The target is a Chryseobacterium protein annotated as "Transposase and inactivated derivatives".

Target sequence: MIPDYKQIYTDILKEKFPEKLIDTAIRLKLESLHSAIDILKFNQLIFGEPEFTVGFNNQRLRSYDEESILKILRYQKKNELTNLQLSHHFKISRNTITKWKTIFKL

Starting minibinder sequence: QSLVEEFAEYAYGVLEFAASLGNRRSFALISERILKDAREFAREQGFSPSETRELMDSVEAAVRQERAELLAALAAALAEEEEEEEEEEEQ

All structures and changes in binding described here are computed predictions, not experimental observations.

## Round 1: positions 6 and 21

In the model, changing the binder's glutamate 6 to glycine and leucine 21 to glutamine appears to compromise binding severely. Both sit in helix 1. Position 6 only grazes target Met1 either way, while Gln21 takes the leucine's place against target Leu40 and Asn43. A polar amide may suit that partly greasy surface poorly, and glycine can destabilize a helix, but this round cannot separate the two effects.

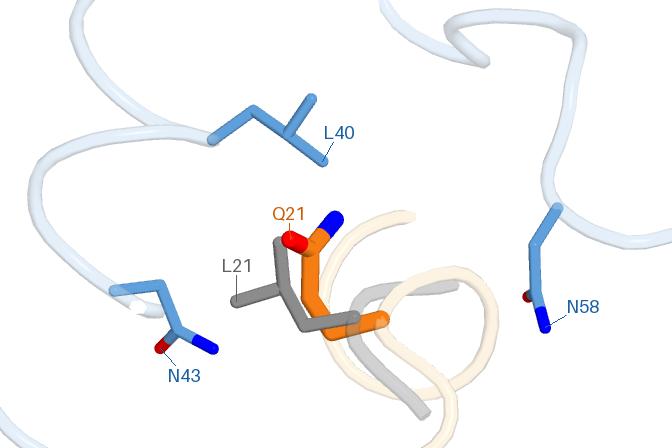
Leucine 21 to glutamine near target Leu40, Asn43 and Asn58, with the old binder laid onto the new pose, the old side chain gray, the new one orange and target residues blue. Only one of the repeated predictions is pictured each time, with dashes for its possible hydrogen bonds; the text follows the consensus of the predictions, so the two can differ.

## Round 2: position 10

Consider tyrosine 10 to arginine, which is predicted to improve binding. The tyrosine, in helix 1, lies against target Met1 and Pro3, whereas the arginine lies against Ile2 and Pro3. Binder Glu6 and Phe7 also gain contacts with this end of the target. Arginine's long, flexible chain may let the helix settle there more closely. Arg10 is carried forward.

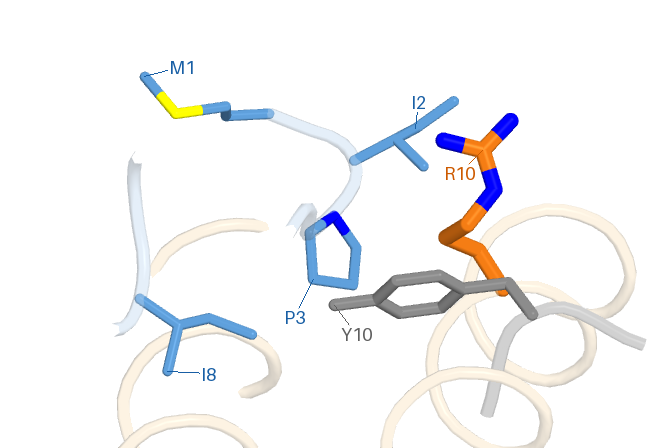
Tyrosine 10 to arginine, with target Met1, Ile2, Pro3 and Ile8.

## Round 3: positions 32 and 66

With glutamate 32 to aspartate and glutamate 66 to arginine, the binder is expected to hold the target about as firmly. Shortening residue 32 in helix 2 removes a faint contact with target Lys16. Arg66 in helix 3 just reaches target Leu61, Lys91 and Ile92, and the pose shifts. Such marginal contacts seem to matter little, and neither mutation is kept.

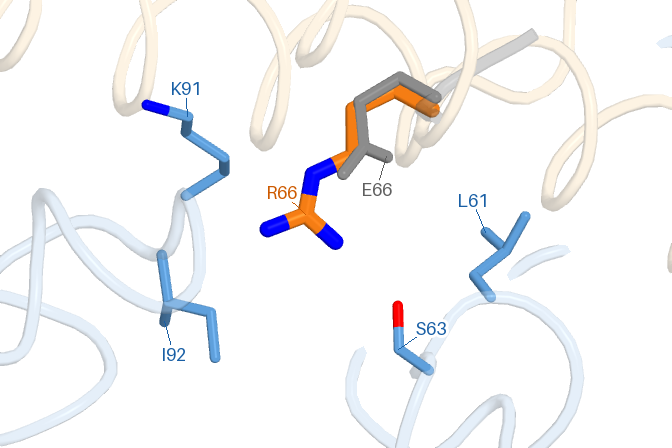
Glutamate 66 to arginine near target Leu61, Ser63, Lys91 and Ile92, with the old binder laid onto the new pose.

## Round 4: positions 16 and 26

Carrying glutamate 16 to valine and serine 26 to phenylalanine, the binder is predicted to be far weaker than the running best. No reliable complex emerges. Binder Glu16 only brushes target Arg60, but Ser26 in helix 2 hydrogen-bonds to target Asn43 and rests on Phe47. Phenylalanine cannot make that bond and may be too bulky, though the valine could also contribute.

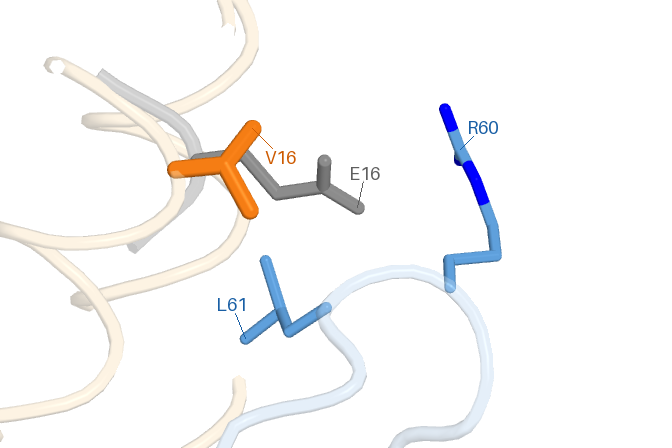
Glutamate 16 to valine near target Arg60 and Leu61, with the variant laid onto the earlier pose.

## Round 5: positions 21, 29, 44 and 74

By the computation, combining leucine 21 to serine, leucine 29 to arginine, glutamate 44 to aspartate and leucine 74 to arginine appears to damage binding badly. The model cannot place this binder with confidence. In the running best, Leu21 meets target Leu40 and Asn43, Leu29 nestles among target Ile12, Lys16, Phe17 and Phe47, and Leu74 covers target Phe52. Binder Glu44 hardly reaches the target. Making three hydrophobic contacts polar at once is a plausible cause.

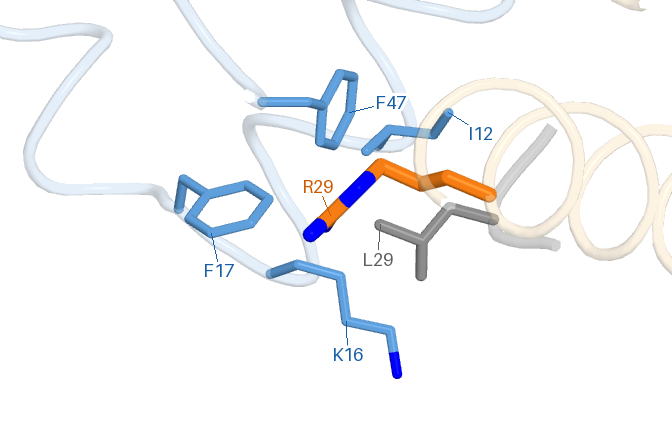
Leucine 29 to arginine near target Ile12, Lys16, Phe17 and Phe47, with the variant laid onto the earlier pose.

## Round 6: positions 10 and 17

Consider arginine 10 to tryptophan with phenylalanine 17 to tryptophan, a pair that sharply worsens predicted binding. Again the placement is uncertain. Binder Arg10 normally lies along target Ile2 and Pro3, and binder Phe17 fits among target Tyr5, Ala36, Ile39 and Ser63. Tryptophan's rigid double ring may overcrowd either site.

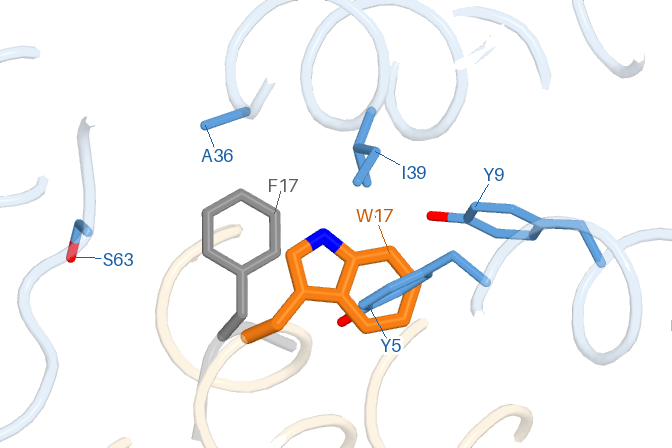
Phenylalanine 17 to tryptophan near target Tyr5, Tyr9, Ala36, Ile39 and Ser63, with the variant laid onto the earlier pose.

## Round 7: position 21

With leucine 21 to glutamine alone, the modelled binder holds the target much less firmly. Close packing against target Leu40 and Asn43 fades to glancing contact, and the backbone of binder Ala18 loses a hydrogen bond to target Tyr5. The site apparently needs a nonpolar side chain, and this mutation could have been enough to explain round 1.

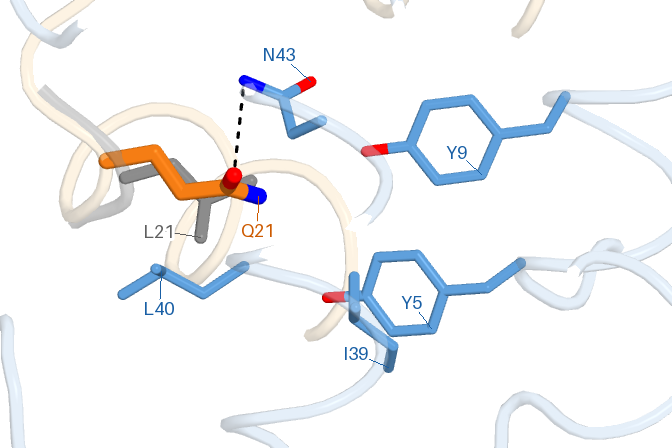
Leucine 21 to glutamine, with target Tyr5, Tyr9, Ile39, Leu40 and Asn43.

## Round 8: positions 17 and 66

Carrying phenylalanine 17 to leucine and glutamate 66 to glutamine, the binder is predicted to be stronger than the running best. Leu17 touches the same target residues as the ring it replaces: Tyr5, Ala36, Ile39 and Ser63. Binder residue 66 has no lasting contact before or after. The contacts therefore do not explain the gain, although they suggest that position 17 need not be aromatic. Both mutations are kept.

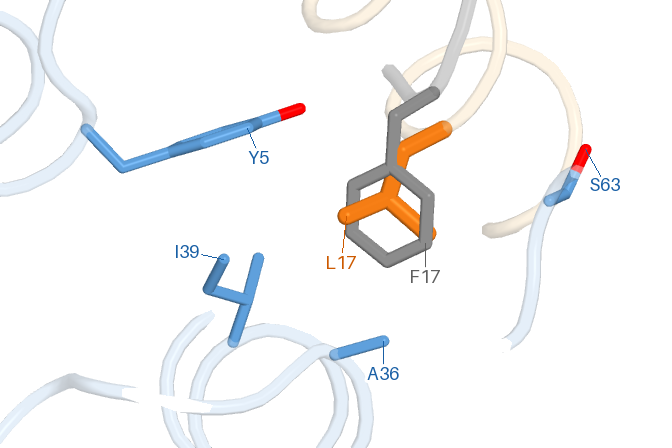
Phenylalanine 17 to leucine, with target Tyr5, Ala36, Ile39 and Ser63.

## Round 9: position 17

In the model, leucine 17 to alanine appears to compromise binding heavily. Alanine still touches target Tyr5 but no longer reaches Ala36, Ile39 or Ser63. Binder Asn23 also loses its hydrogen bond to the backbone of target Phe47. A lone methyl group probably leaves the pocket underfilled, so the design keeps its leucine.

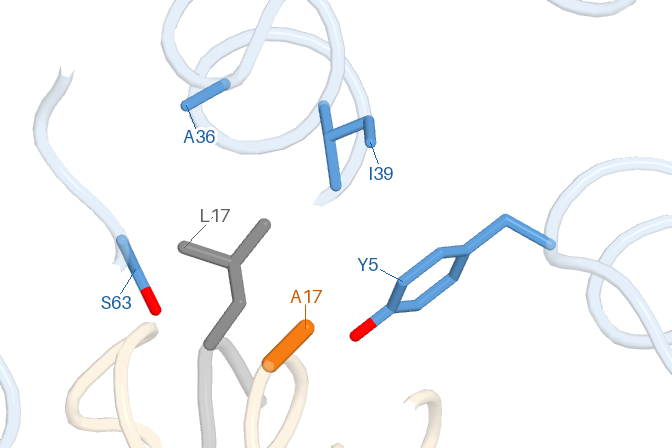
Leucine 17 to alanine, with target Tyr5, Ala36, Ile39 and Ser63.

## Round 10: positions 24 and 41

Consider arginine 24 to lysine with phenylalanine 41 to aspartate, which together worsen predicted binding. Both lie in helix 2. Lys24 retains the arginine's packing and backbone hydrogen bond with target Glu51, but not its salt bridge. Asp41 gives up the ring's contacts with target Met1 and Ile2, and the pose shifts. Losing that hydrophobic cover may be costly, though neither mutation is tested alone.

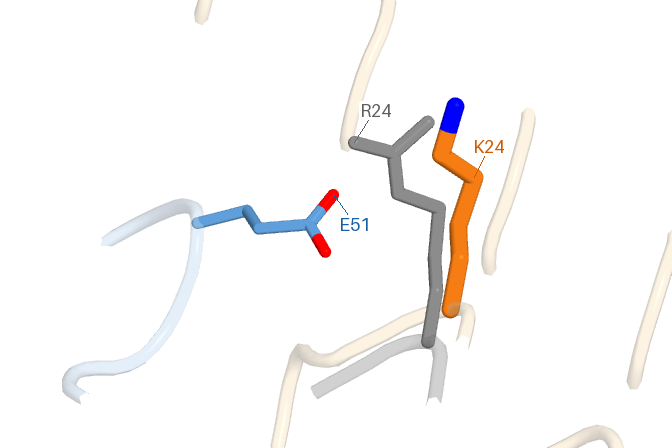
Arginine 24 to lysine beside target Glu51, with the old binder laid onto the new pose.

## Round 11: positions 9, 37, 70 and 73

With glutamate 9 to aspartate, aspartate 37 to tyrosine, leucine 70 to phenylalanine and alanine 73 to leucine, the binder is expected to hold the target more firmly. In helix 2, Asp37 puts a negative charge near target Asp11. Tyr37 instead hydrogen-bonds to that residue and packs against it, Pro3 and Ile8. In helix 3, Phe70 and Leu73 bring larger hydrophobic groups to target Phe52, while binder residue 9 stays out of contact.

Relieved repulsion and fuller packing are both reasonable explanations, but no single mutation can be credited. All four are carried forward.

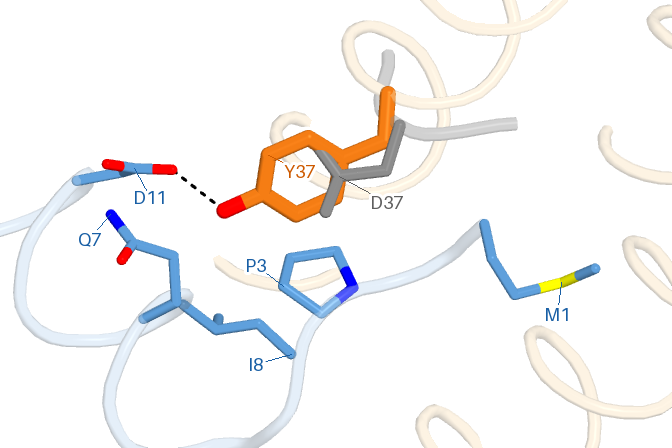
Aspartate 37 to tyrosine, with target Met1, Pro3, Gln7, Ile8 and Asp11.

## Round 12: positions 7, 22, 77 and 88

Carrying phenylalanine 7 to asparagine, glycine 22 to alanine, alanine 77 to glutamate and glutamate 88 to alanine, the binder is predicted to be much weaker than the running best. It finds no dependable pose. Each original residue has a partner on the target: Phe7 packs against Met1 and Ile2, Gly22 makes a backbone-to-backbone hydrogen bond with Glu51, Ala77 touches Phe52, and Glu88 forms a salt bridge with Arg94. The binder's loop may need glycine's flexibility, but any of the four could be responsible.

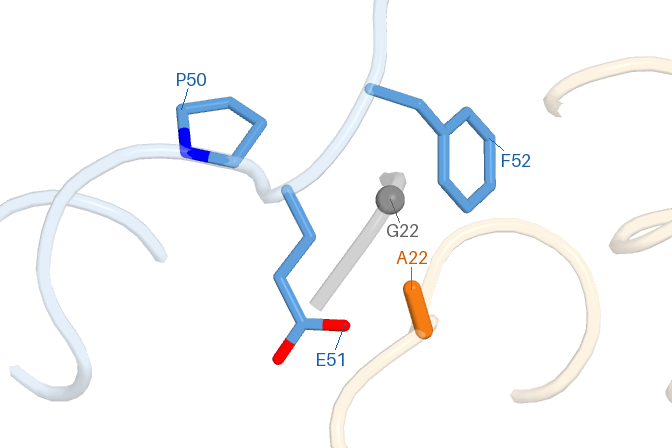
Glycine 22 to alanine near target Pro50, Glu51 and Phe52, with the variant laid onto the earlier pose.

## Round 13: positions 21, 24, 37 and 80

By the computation, combining leucine 21 to glutamate, arginine 24 to lysine, tyrosine 37 to tryptophan and glutamate 80 to aspartate appears to weaken binding greatly. The pose shifts. Glu21 hydrogen-bonds to target Tyr9 and Asn43 but loses Ile39. Trp37 trades the hydrogen bond with target Asp11 for one to the Met1 backbone. Lys24 lacks the salt bridge to target Glu51, and Asp80 loses the hydrogen bond to target Ser93.

Given round 7, the charge at position 21 is a leading suspect. New hydrogen bonds need not repay the cost of stripping water from a carboxylate.

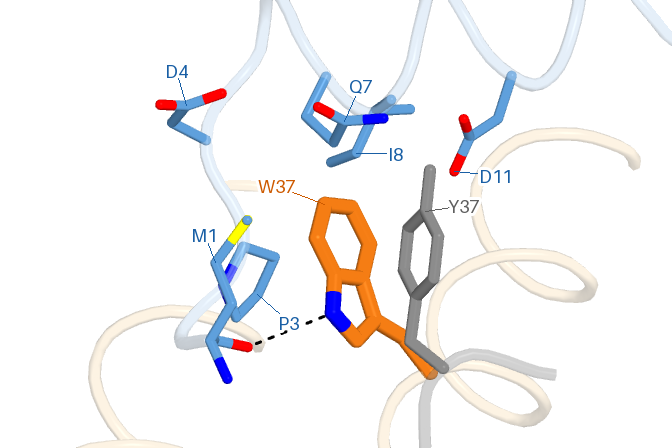
Tyrosine 37 to tryptophan, with target Met1, Pro3, Asp4, Gln7, Ile8 and Asp11.

## Round 14: positions 11, 34, 73 and 77

Consider alanine 11 to isoleucine, isoleucine 34 to proline, leucine 73 to lysine and alanine 77 to leucine, a set that lowers predicted binding. The pose shifts, and binder residues 73 and 77 both leave target Phe52. Pro34 loses the isoleucine's contact with target Ile2 and may distort helix 2, while Ile11 only skims target Pro3. Reduced hydrophobic packing at two sites plausibly accounts for the decline.

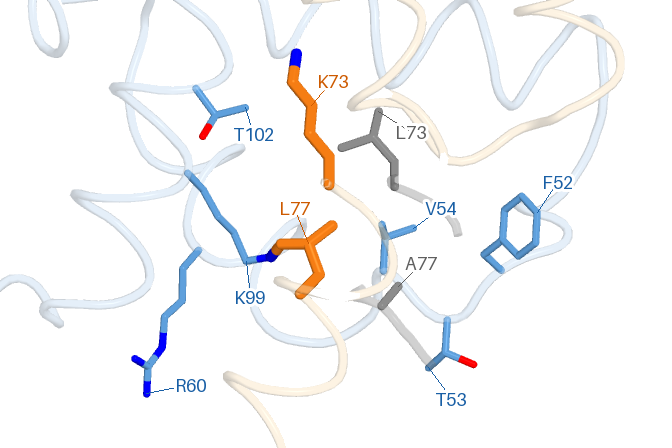
Alanine 77 to leucine and leucine 73 to lysine, with target Phe52, Thr53, Val54, Arg60, Lys99 and Thr102.

## Round 15: position 24

With arginine 24 to serine, the modelled binder holds the target about as firmly. Serine replaces the salt bridge to target Glu51 with hydrogen bonds from both its side chain and its backbone. The positive charge thus seems dispensable, which suggests that losing it is not the main problem in rounds 10 and 13. Arg24 stays.

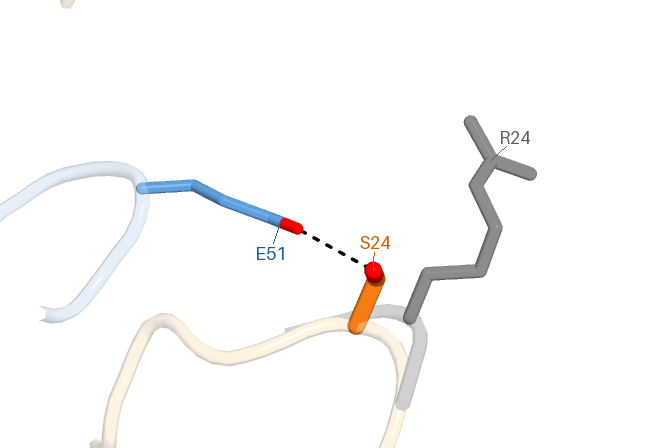
Arginine 24 to serine, with target Glu51.

## Round 16: position 13

Carrying glycine 13 to serine, the binder is predicted to be much the same as the running best. The glycine, in helix 1, makes no persistent contact, and serine comes only lightly against target Asn95. That seems too little to matter, and the mutation is not kept.

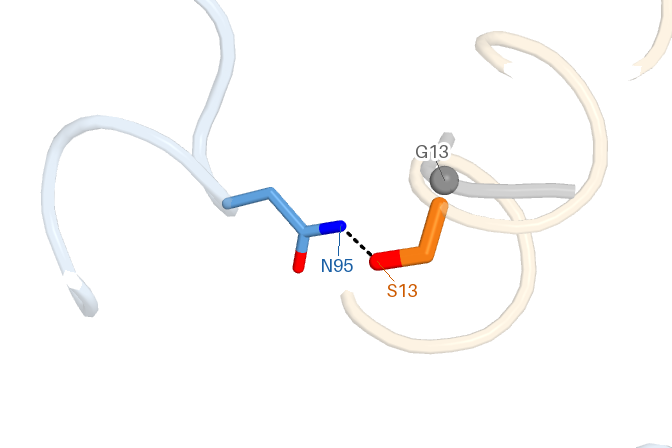
Glycine 13 to serine near target Asn95, with the old binder laid onto the new pose.

## The final design and what the target wants

The overall best is the design from round 11, which has a confidently modelled interface and is predicted to bind far better than the starting binder. It differs from the start at Asp9, Arg10, Leu17, Tyr37, Gln66, Phe70 and Leu73.

Final sequence: QSLVEEFADRAYGVLELAASLGNRRSFALISERILKYAREFAREQGFSPSETRELMDSVEAAVRQQRAEFLALLAAALAEEEEEEEEEEEQ

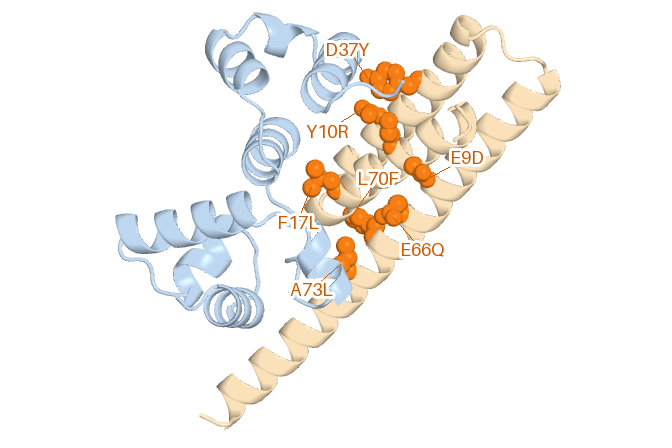
The final complex, with the target pale blue, the binder pale orange and the side chains that differ from the start as orange spheres.

The predictions favor medium-sized hydrophobic side chains at binder positions 17 and 21, facing target Tyr5, Ile39 and Leu40. Single mutations give the clearest evidence here: avoid alanine at 17 and glutamine at 21. They also favor arginine over tyrosine at 10, beside the target's first residues, and accept either arginine or serine at 24.

Evidence from combined mutations is less certain. It favors tyrosine over aspartate at binder position 37, near target Asp11, and nonpolar cover elsewhere: Phe7, Ile34 and Phe41 on target Met1 and Ile2, Leu29 against target Ile12 and Phe47, and positions 70, 73, 74 and 77 around target Phe52. Binder Gly22 and Ser26 are best left small and able to keep their hydrogen bonds. Overall, the predictions argue against adding charge to hydrophobic contacts, large rings to snug sites or proline to an interface helix.